Stepwise edits to an antibody Fv against an Arachis cystatin domain-containing protein

Target, a cystatin domain-containing protein from Arachis: MRREYYVFCLLFALFITATMASHKEASGGLIADGLNPIKNLNDPHVVDIAQFAVTEHNKQSAAHLKLVKINNGYTQVVSGGINYSLLLSTFGGLSSRYEAIVFENNSQNSRKLISFRPLHD

Starting Fv: VH: QVQLQQSGPRLVRPSQTLSLTCAISGDSLSGSRFFVSWIRQSPSRGLEWLGRTLNNDPNFDDYAVSVKSRITVNPDTSRNQFTLQLNSVTPEDTALYYCARQDASDEKLLHVFQYWGQGTLVTVSS VL: QSALTQPASVSGSPGQSITISCTGTSSDVSRLDSISWYQQHPDKAPKVLLYEVSKRASGVSSRFSGSKSGNTASLTISGLQAEDQADYHCSSFVVNYGFVFGGGTKLTVL

A model of the two together, with the target as the first chain:
């Protein structure tokens, strides 16, 4: 139930983003894609989100990844909070780079790892 | 077993390039994944990490902000050697310079300076 | 001005236990999971004692132990011996910044 709810919210957010992108093309760029670049990747909150993603992934998968760098990131406002989409460089896995998606609620008192997947090198 | 032997000049003039070499013995560079870091020590700054390179992957090269515009760390895997180059030196670069090795094959040791060179005292002065 | 703060000096008598602290002074260094400790005798290179807070390096006596609470990591030396007189450094990896060292602590054995 809870995982299906988060997946449903993400699909809904993606639908809104696709609708906004289609409208942007029709109206000459008036509508953004709903992803906001993170300007300061050294922001302690962003670093804490990235470290949460790696720690939670390690726990769920019995893995031993270590976070080395946050290469890029975006935020997206969704129902009930914010999704952080982060591109991470790590050691200890089959890939050196991963995409992590973390949901943080509006009160900033709970976090959920939504997705953690390898990228091809 | 693994040993790091440093070499290079002890005196460098201001504005010149400081160049130091770290030779690694007791293990093959091509057979292991490891970082070589350069760390310097002075009475005023203590231990200061300068930068590192991974022995077969420059994507993980990283340098301290304080020296990033002036520094290069280069592997020579054919000779089991690593070279520090620090450009445009000033008297504030006077320090005892160490190379150190970090094992990148074990994630527990990734951030550990496990093996150290003997140190090279470099004076930057006219 | 280090992001890791250590006391400048500590002292103890043979047989006592002493503790050296290492405190992260900024939000960037408040996570201390990668703390390592190094011993440095005069005119010698540093030698790793502990890594990942509490894990001992190969060949290091069980008299050396480590712990963490909040933003502070601690090195404890039990059964203090004369040869423990040295400088002690903590170090941590900081994501997107690199490695930081504490200012060092001189241990005197009286």
């Amino acid at each position: 139930m809870r995982r299906e709810y988060y997946v449903f919210c993400l699909l809904f957010a993606l639908f809104i983003t696709a609708t906004m992108a289609s409208h942007k093309e029709a109206s000459g760029g008036l509508i953004a894609d709903g992803l906001n670049p993170i300007k300061n990747l050294n922001d302690p909150h962003v670093v804490d989100i990235a470290q949460f993603a790696v720690t939670e992934h390690n726990k769920q998968s019995a893995a031993h990844l270590k976070l080395v760098k946050i290469n890029n990131g975006y935020t997206q406002v969704v129902s009930g909070g914010i999704n952080y989409s982060l591109l991470l460089s790590t050691f200890g896995g089959l890939s050196s780079r991963y995409e992590a998606i973390v949901f943080e609620n509006n009160s900033q008192n709970s976090r959920k790892l939504i997705s953690f997947r390898p990228l091809h090198d | 077993q693994v040993q790091l032997q440093q070499s290079g000049p002890r005196l460098v003039r201001p504005s010149q390039t400081l160049s130091l070499t770290c030779a690694i013995s007791g293990d093959s560079l091509s057979g292991s994944r490891f970082f070589v870091s350069w760390i310097r020590q002075s009475p005023s700054r203590g231990l200061e990490w300068l930068g590192r390179t991974l022995n077969n992957d420059p994507n993980f090269d990283d340098y301290a902000v304080s020296v990033k515009s002036r520094i290069t760390v280069n592997p020579d895997t054919s000779r089991n050697q690593f070279t520090l180059q620090l450009n445009s030196v000033t008297p504030e670069d006077t320090a005892l310079y160490y190379c150190a090795r970090q094992d990148a094959s074990d994630e527990k040791l990734l951030h550990v300076f496990q093996y150290w060179g003997q140190g090279t005292l470099v004076t930057v002065s006219s | 001005q280090s992001a890791l703060t250590q006391p400048a000096s500590v002292s103890g008598s043979p047989g006592q236990s002493i503790t050296i602290s290492c405190t992260g002074t900024s939000s960037d260094v408040s996570r201390l999971d990668s703390i390592s400790w190094y011993q440095q005798h005069p005119d010698k290179a540093p030698k790793v004692l502990l890594y990942e807070v509490s894990k001992r390096a190969s060949g290091v006596s069980s008299r050396f132990s480590g712990s963490k609470s909040g933003n502070t990591a601690s090195l404890t030396i039990s059964g203090l011996q004369a040869e423990d007189q040295a400088d002690y450094h903590c170090s941590s990896f900081v994501v997107n910044y690199g490695f930081v060292f504490g200012g060092g602590t001189k241990l005197t054995v009286l």

The target site spans strand residues K66 to I70, T90 and F91, a helix bearing P44, V47 and D48, and nearby loops. Initially, the heavy-chain CDRs gather around target F91, while light-chain CDR-L3 lies along target L67 to I70 and reaches N42. Numbering is sequential within each chain. All structures and outcomes here come from computation, not from measurement. Each step edits the parent sequence, meaning the best design so far.

1. Light-chain N96D is predicted to impair binding severely. In the parent sequence, this CDR-L3 asparagine hydrogen-bonds to target N42 and the backbone of target I70. The variant cannot be placed reliably on the target. Aspartate keeps the shape but adds charge and cannot donate a side-chain hydrogen bond, which may explain the loss. The edit is dropped.

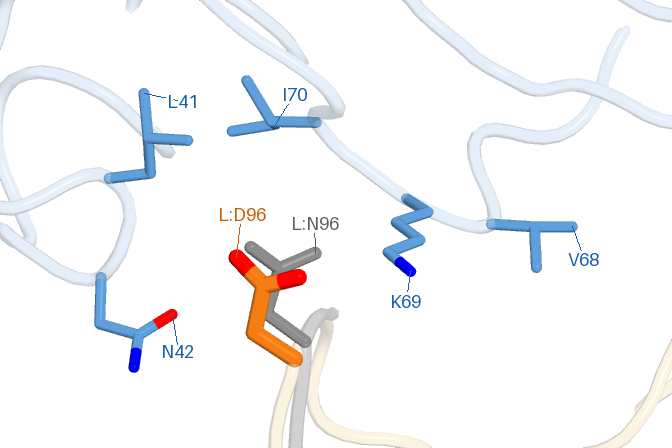
Light-chain N96D is overlaid on the parent pose, with the old side chain gray, the new one orange, and target L41, N42 and V68 to I70 blue. In every panel, a dashed line is a polar contact in that particular model; the description keeps to bonds found in a majority of the models.

2. Heavy-chain F35L + L54D improves predicted binding and becomes the parent sequence. In CDR-H1, leucine takes over the phenylalanine's packing against target F91, whereas CDR-H2 position 54 loses its contact with that ring. Elsewhere, heavy-chain D57 and D61 gain hydrogen bonds to target S96 and K69, respectively; light-chain V95 meets target V47, and light-chain S27 leaves target P44. The Fv may be settling differently, but neither edit can be credited alone.

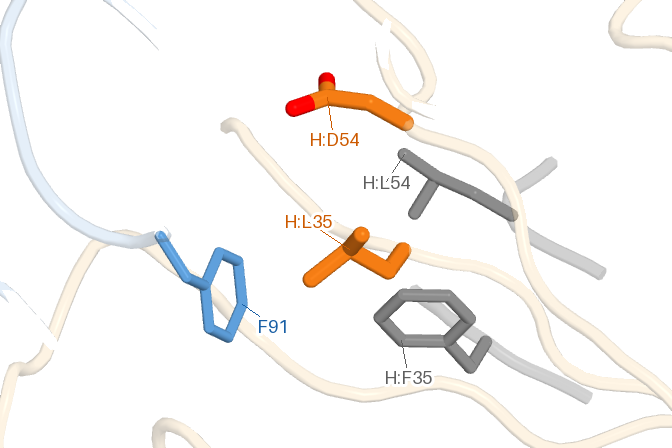
Heavy-chain F35L + L54D is shown beside target F91.

3. Light-chain F93L + N96S gives a far poorer predicted binder and is discarded. In the parent sequence, light-chain F93 rests on target V68, and light-chain N96 hydrogen-bonds to target N42 and the backbone of L41, V68 and I70. No dependable pose emerges for the variant. Serine may be too short to sustain that network, although the leucine could also contribute.

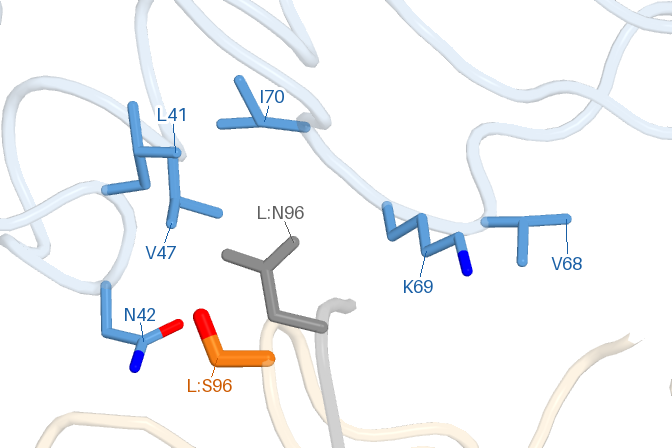
Light-chain N96S is overlaid on the parent pose near target L41, N42, V68 and I70.

4. Heavy-chain F60W is predicted to be helpful and is carried forward. This CDR-H2 position keeps its packing against target V68 and now also touches target S96. The larger indole ring plausibly covers more of the surface between them.

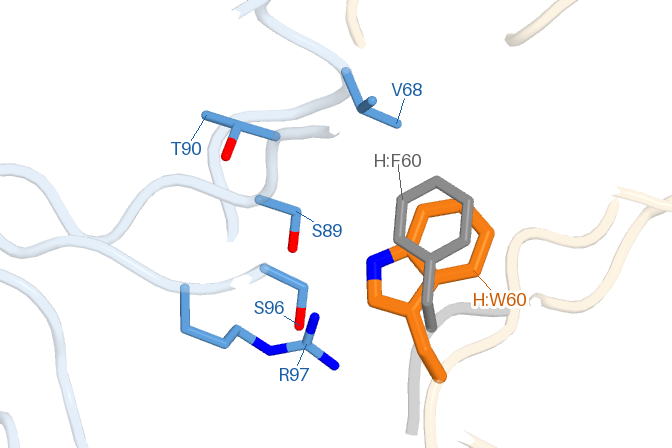
Heavy-chain F60W is shown with target V68, T90 and S96.

5. With heavy-chain L110I + light-chain F93Y, predicted binding is reduced. Isoleucine contacts target K66 and F91 as leucine does, and tyrosine stays against target V68 while adding a hydrogen bond to its backbone. Some packing is gained elsewhere, but heavy-chain R33 and D57 lose hydrogen bonds to target G93 and S96. Those losses may outweigh the gains; neither edit is kept.

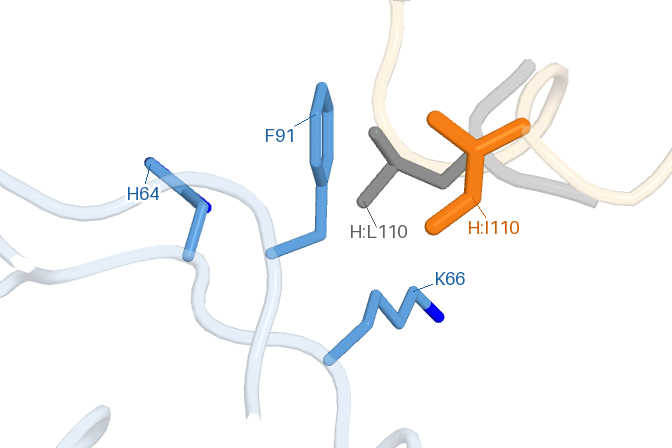
Heavy-chain L110I appears with target H64, K66 and F91.

6. Light-chain V95A + Y97F is predicted to be very harmful and is rejected. The original valine sits against target V47 and L67, and the tyrosine both touches and hydrogen-bonds to target N42. The variant's placement is uncertain. Reduced hydrophobic bulk, the missing hydroxyl, or both could be responsible.

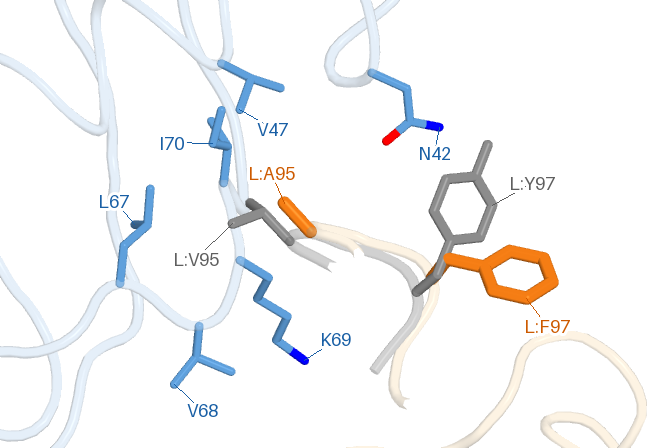
Light-chain V95A + Y97F is overlaid on the parent pose beside target N42, V47 and L67.

7. Heavy-chain L110S + H111D yields a better predicted binder, the new parent sequence. In CDR-H3, serine gives up the leucine's packing against target K66 and F91, while aspartate forms a salt bridge with K66, which histidine only grazes. Heavy-chain W60 shifts from target V68 to F91, and the hydrogen bonds to target G93 and S96 disappear. Charge pairing is a plausible source of the gain, but the edits are not separated.

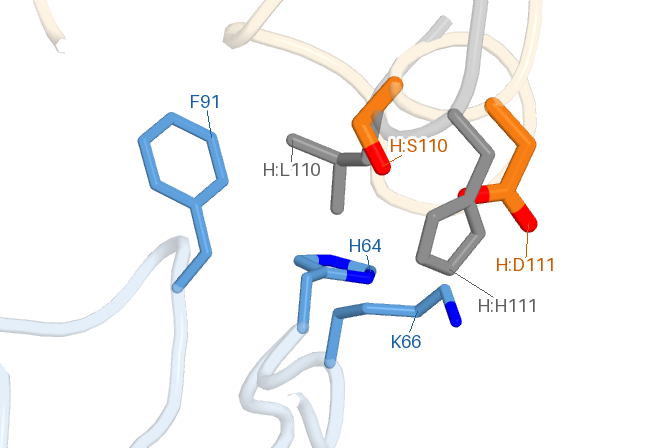
Heavy-chain L110S + H111D is shown with target H64, K66 and F91.

8. Heavy-chain R33M sharply reduces predicted binding, so arginine stays. Both side chains lie against target F91 from CDR-H1, and the contacts do not explain the difference.

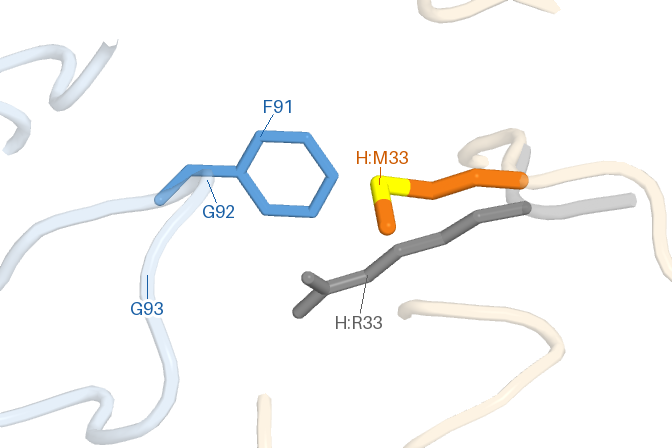
Heavy-chain R33M appears beside target F91, G92 and G93.

9. Heavy-chain D54L is predicted to improve binding and is retained, restoring the starting residue. By now the aspartate lies against target F91, whereas leucine only brushes it. Heavy-chain E107 gains contact with target K66, and heavy-chain R33 stops packing against F91. Removing a charge from beside an aromatic ring may matter more here than close contact. The result also suggests that aspartate is not the useful part of step 2, although the surrounding sequence has changed.

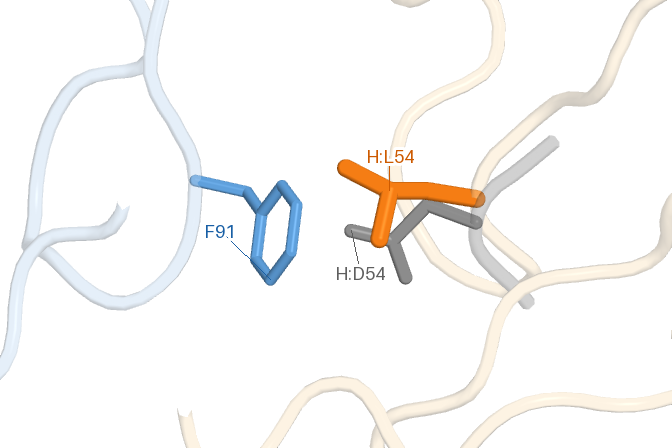
Heavy-chain D54L is shown next to target F91.

10. Light-chain F93W makes a much poorer predicted binder and is dropped. Phenylalanine contacts both target K66 and V68; tryptophan keeps only V68, and heavy-chain E107 also loses K66. The bulkier ring probably fits poorly where the two antibody chains meet around this lysine.

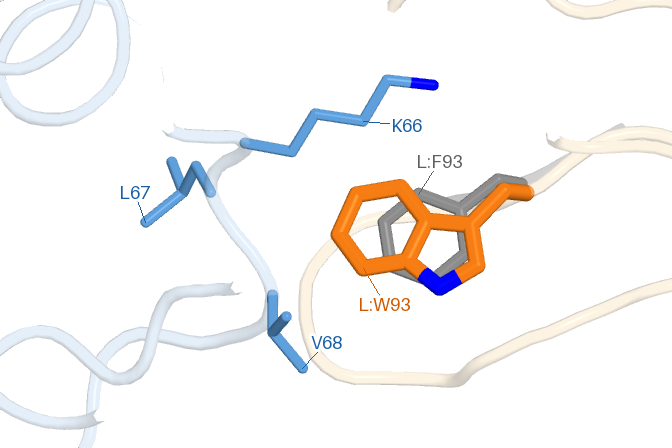
Light-chain F93W is shown with target K66, L67 and V68.

11. Light-chain S27D leaves predicted binding essentially unchanged, and the parent sequence stands. This CDR-L1 serine only skims target P44, and aspartate makes no lasting contact, as suits a peripheral position. Heavy-chain K68 is no longer close to the like-charged target K69, without evident benefit.

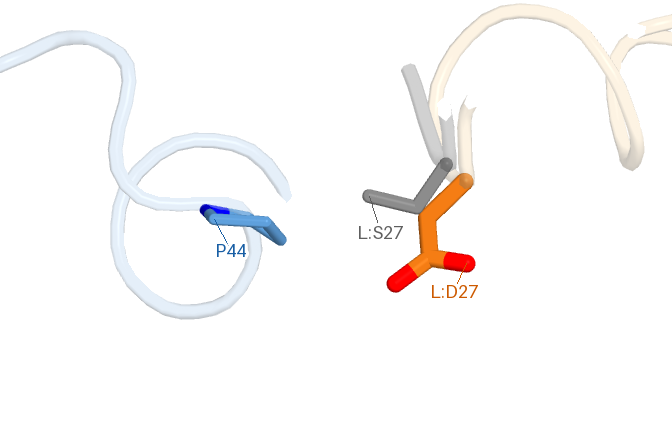
Light-chain S27D appears with target P44.

12. Light-chain N96L is predicted to impair binding greatly and is rejected. The variant has no reliable pose. Leucine is close to asparagine in size, but its side chain cannot hydrogen-bond to target N42 or the backbone of L41 and I70, suggesting that filling this polar space is not enough.

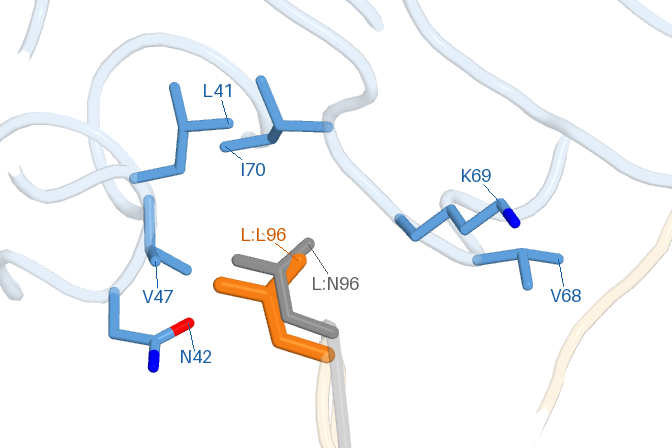
Light-chain N96L is overlaid on the parent pose among target L41, N42, V68, K69 and I70.

13. Light-chain R31K is predicted to be harmless but offers no clear gain, so it is not adopted. Lysine preserves the salt bridge from CDR-L1 to target D48 on the helix. Either positive side chain appears to serve.

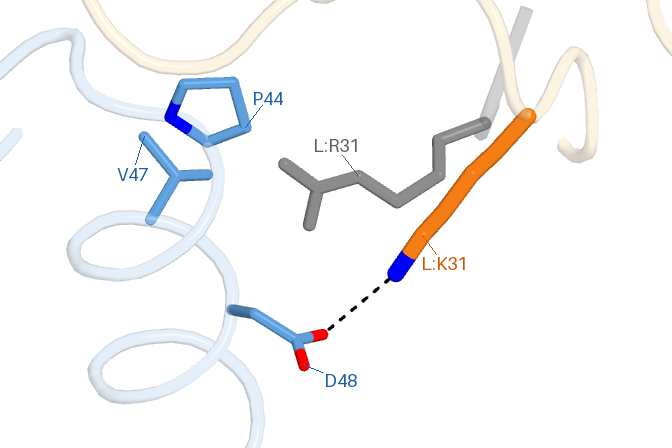
Light-chain R31K is shown with target P44, V47 and D48.

14. After light-chain N96H, predicted binding is greatly reduced, and asparagine is kept. Histidine still hydrogen-bonds to target N42, pairs its backbone with V68 and touches K69, but the bonds to the target backbone at L41 and I70 are gone. Heavy-chain E107 also leaves target K66. Together with the other replacements here, this suggests a need for the particular geometry of the asparagine amide.

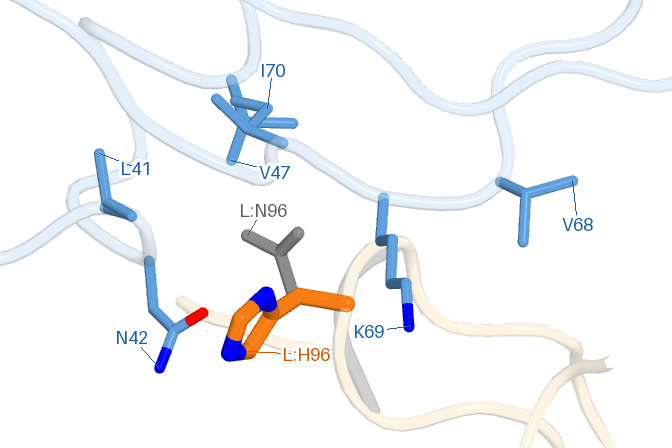
Light-chain N96H appears among target L41, N42, V68, K69 and I70.

15. Heavy-chain S110L + D111H, the reverse of step 7, is predicted to be strongly harmful and is discarded. Serine touches target F91 in the parent sequence, and leucine reaches both F91 and K66, but histidine forfeits the aspartate's salt bridge to K66. A new bridge from light-chain E52 to that lysine and a hydrogen bond from heavy-chain E107 to target H64 apparently fail to compensate. The result again supports serine and aspartate as a pair.

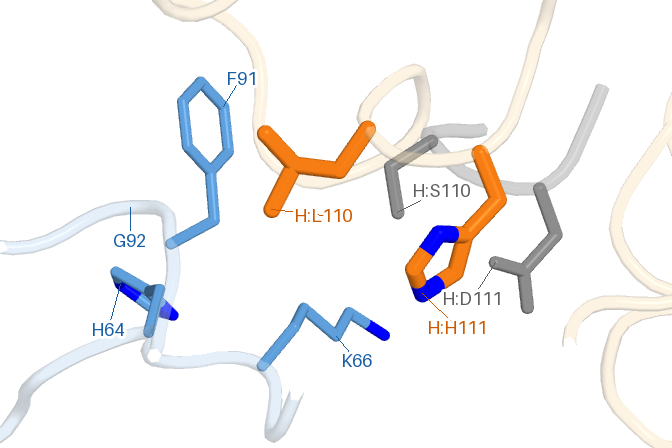
Heavy-chain S110L + D111H is shown with target H64, K66, F91 and G92.

16. With heavy-chain R33T, predicted binding is about the same, and the parent sequence is retained. Arginine now only grazes target G92 and G93, and threonine has no persistent contact. The contrast with methionine in step 8 may reflect the arginine's departure from target F91 in the meantime, or a difference between the replacements themselves.

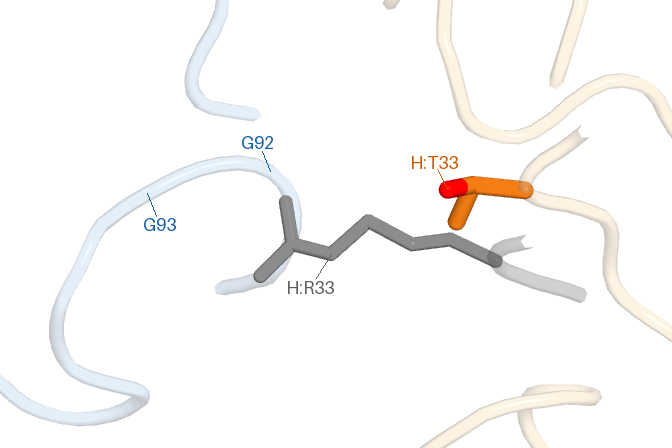
Heavy-chain R33T appears beside target G92 and G93.

The best design is the one reached in step 9. It carries heavy-chain F35L + F60W + L110S + H111D with an unchanged light chain, is a far better predicted binder than the start, and has a confidently modelled interface.

Final Fv: VH: QVQLQQSGPRLVRPSQTLSLTCAISGDSLSGSRFLVSWIRQSPSRGLEWLGRTLNNDPNWDDYAVSVKSRITVNPDTSRNQFTLQLNSVTPEDTALYYCARQDASDEKLSDVFQYWGQGTLVTVSS VL: QSALTQPASVSGSPGQSITISCTGTSSDVSRLDSISWYQQHPDKAPKVLLYEVSKRASGVSSRFSGSKSGNTASLTISGLQAEDQADYHCSSFVVNYGFVFGGGTKLTVL

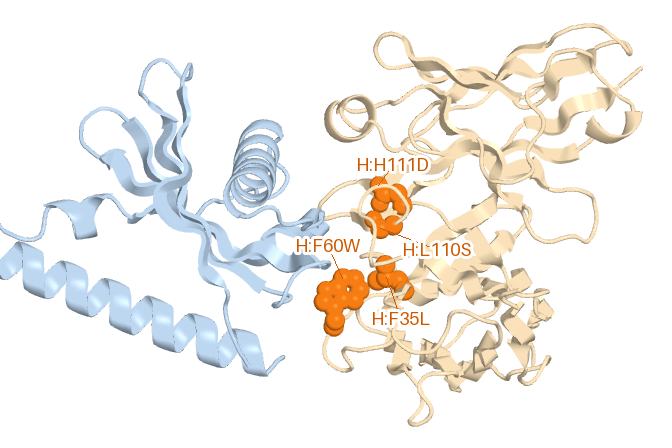
The whole final complex is shown with the target pale blue, the Fv pale orange, and side chains that differ from the start as orange spheres.

Against this target, the predictions favor an asparagine at light-chain position 96, bonded to target N42 and the nearby backbone. Around it, they favor keeping light-chain F93 against target K66 and V68, the hydrophobic light-chain V95 against target V47 and L67, and light-chain Y97 bonded to target N42, although the last two are only tested together. Light-chain position 31 accepts arginine or lysine opposite target D48.

From the heavy chain, the predictions favor a large aromatic at position 60, where tryptophan finally spans target V68 and F91 and hydrogen-bonds to the T90 backbone. Heavy-chain L35, A104 and S110 complete the packing around target F91, with the small S110 accompanied by an acidic D111 that pairs with target K66.

The predictions argue against replacing light-chain N96, enlarging light-chain F93 to tryptophan, trimming light-chain V95 and Y97 together, or restoring heavy-chain L110 and H111. Aspartate at heavy-chain position 54 and methionine at heavy-chain position 33 are also disfavored, the latter for no clear structural reason.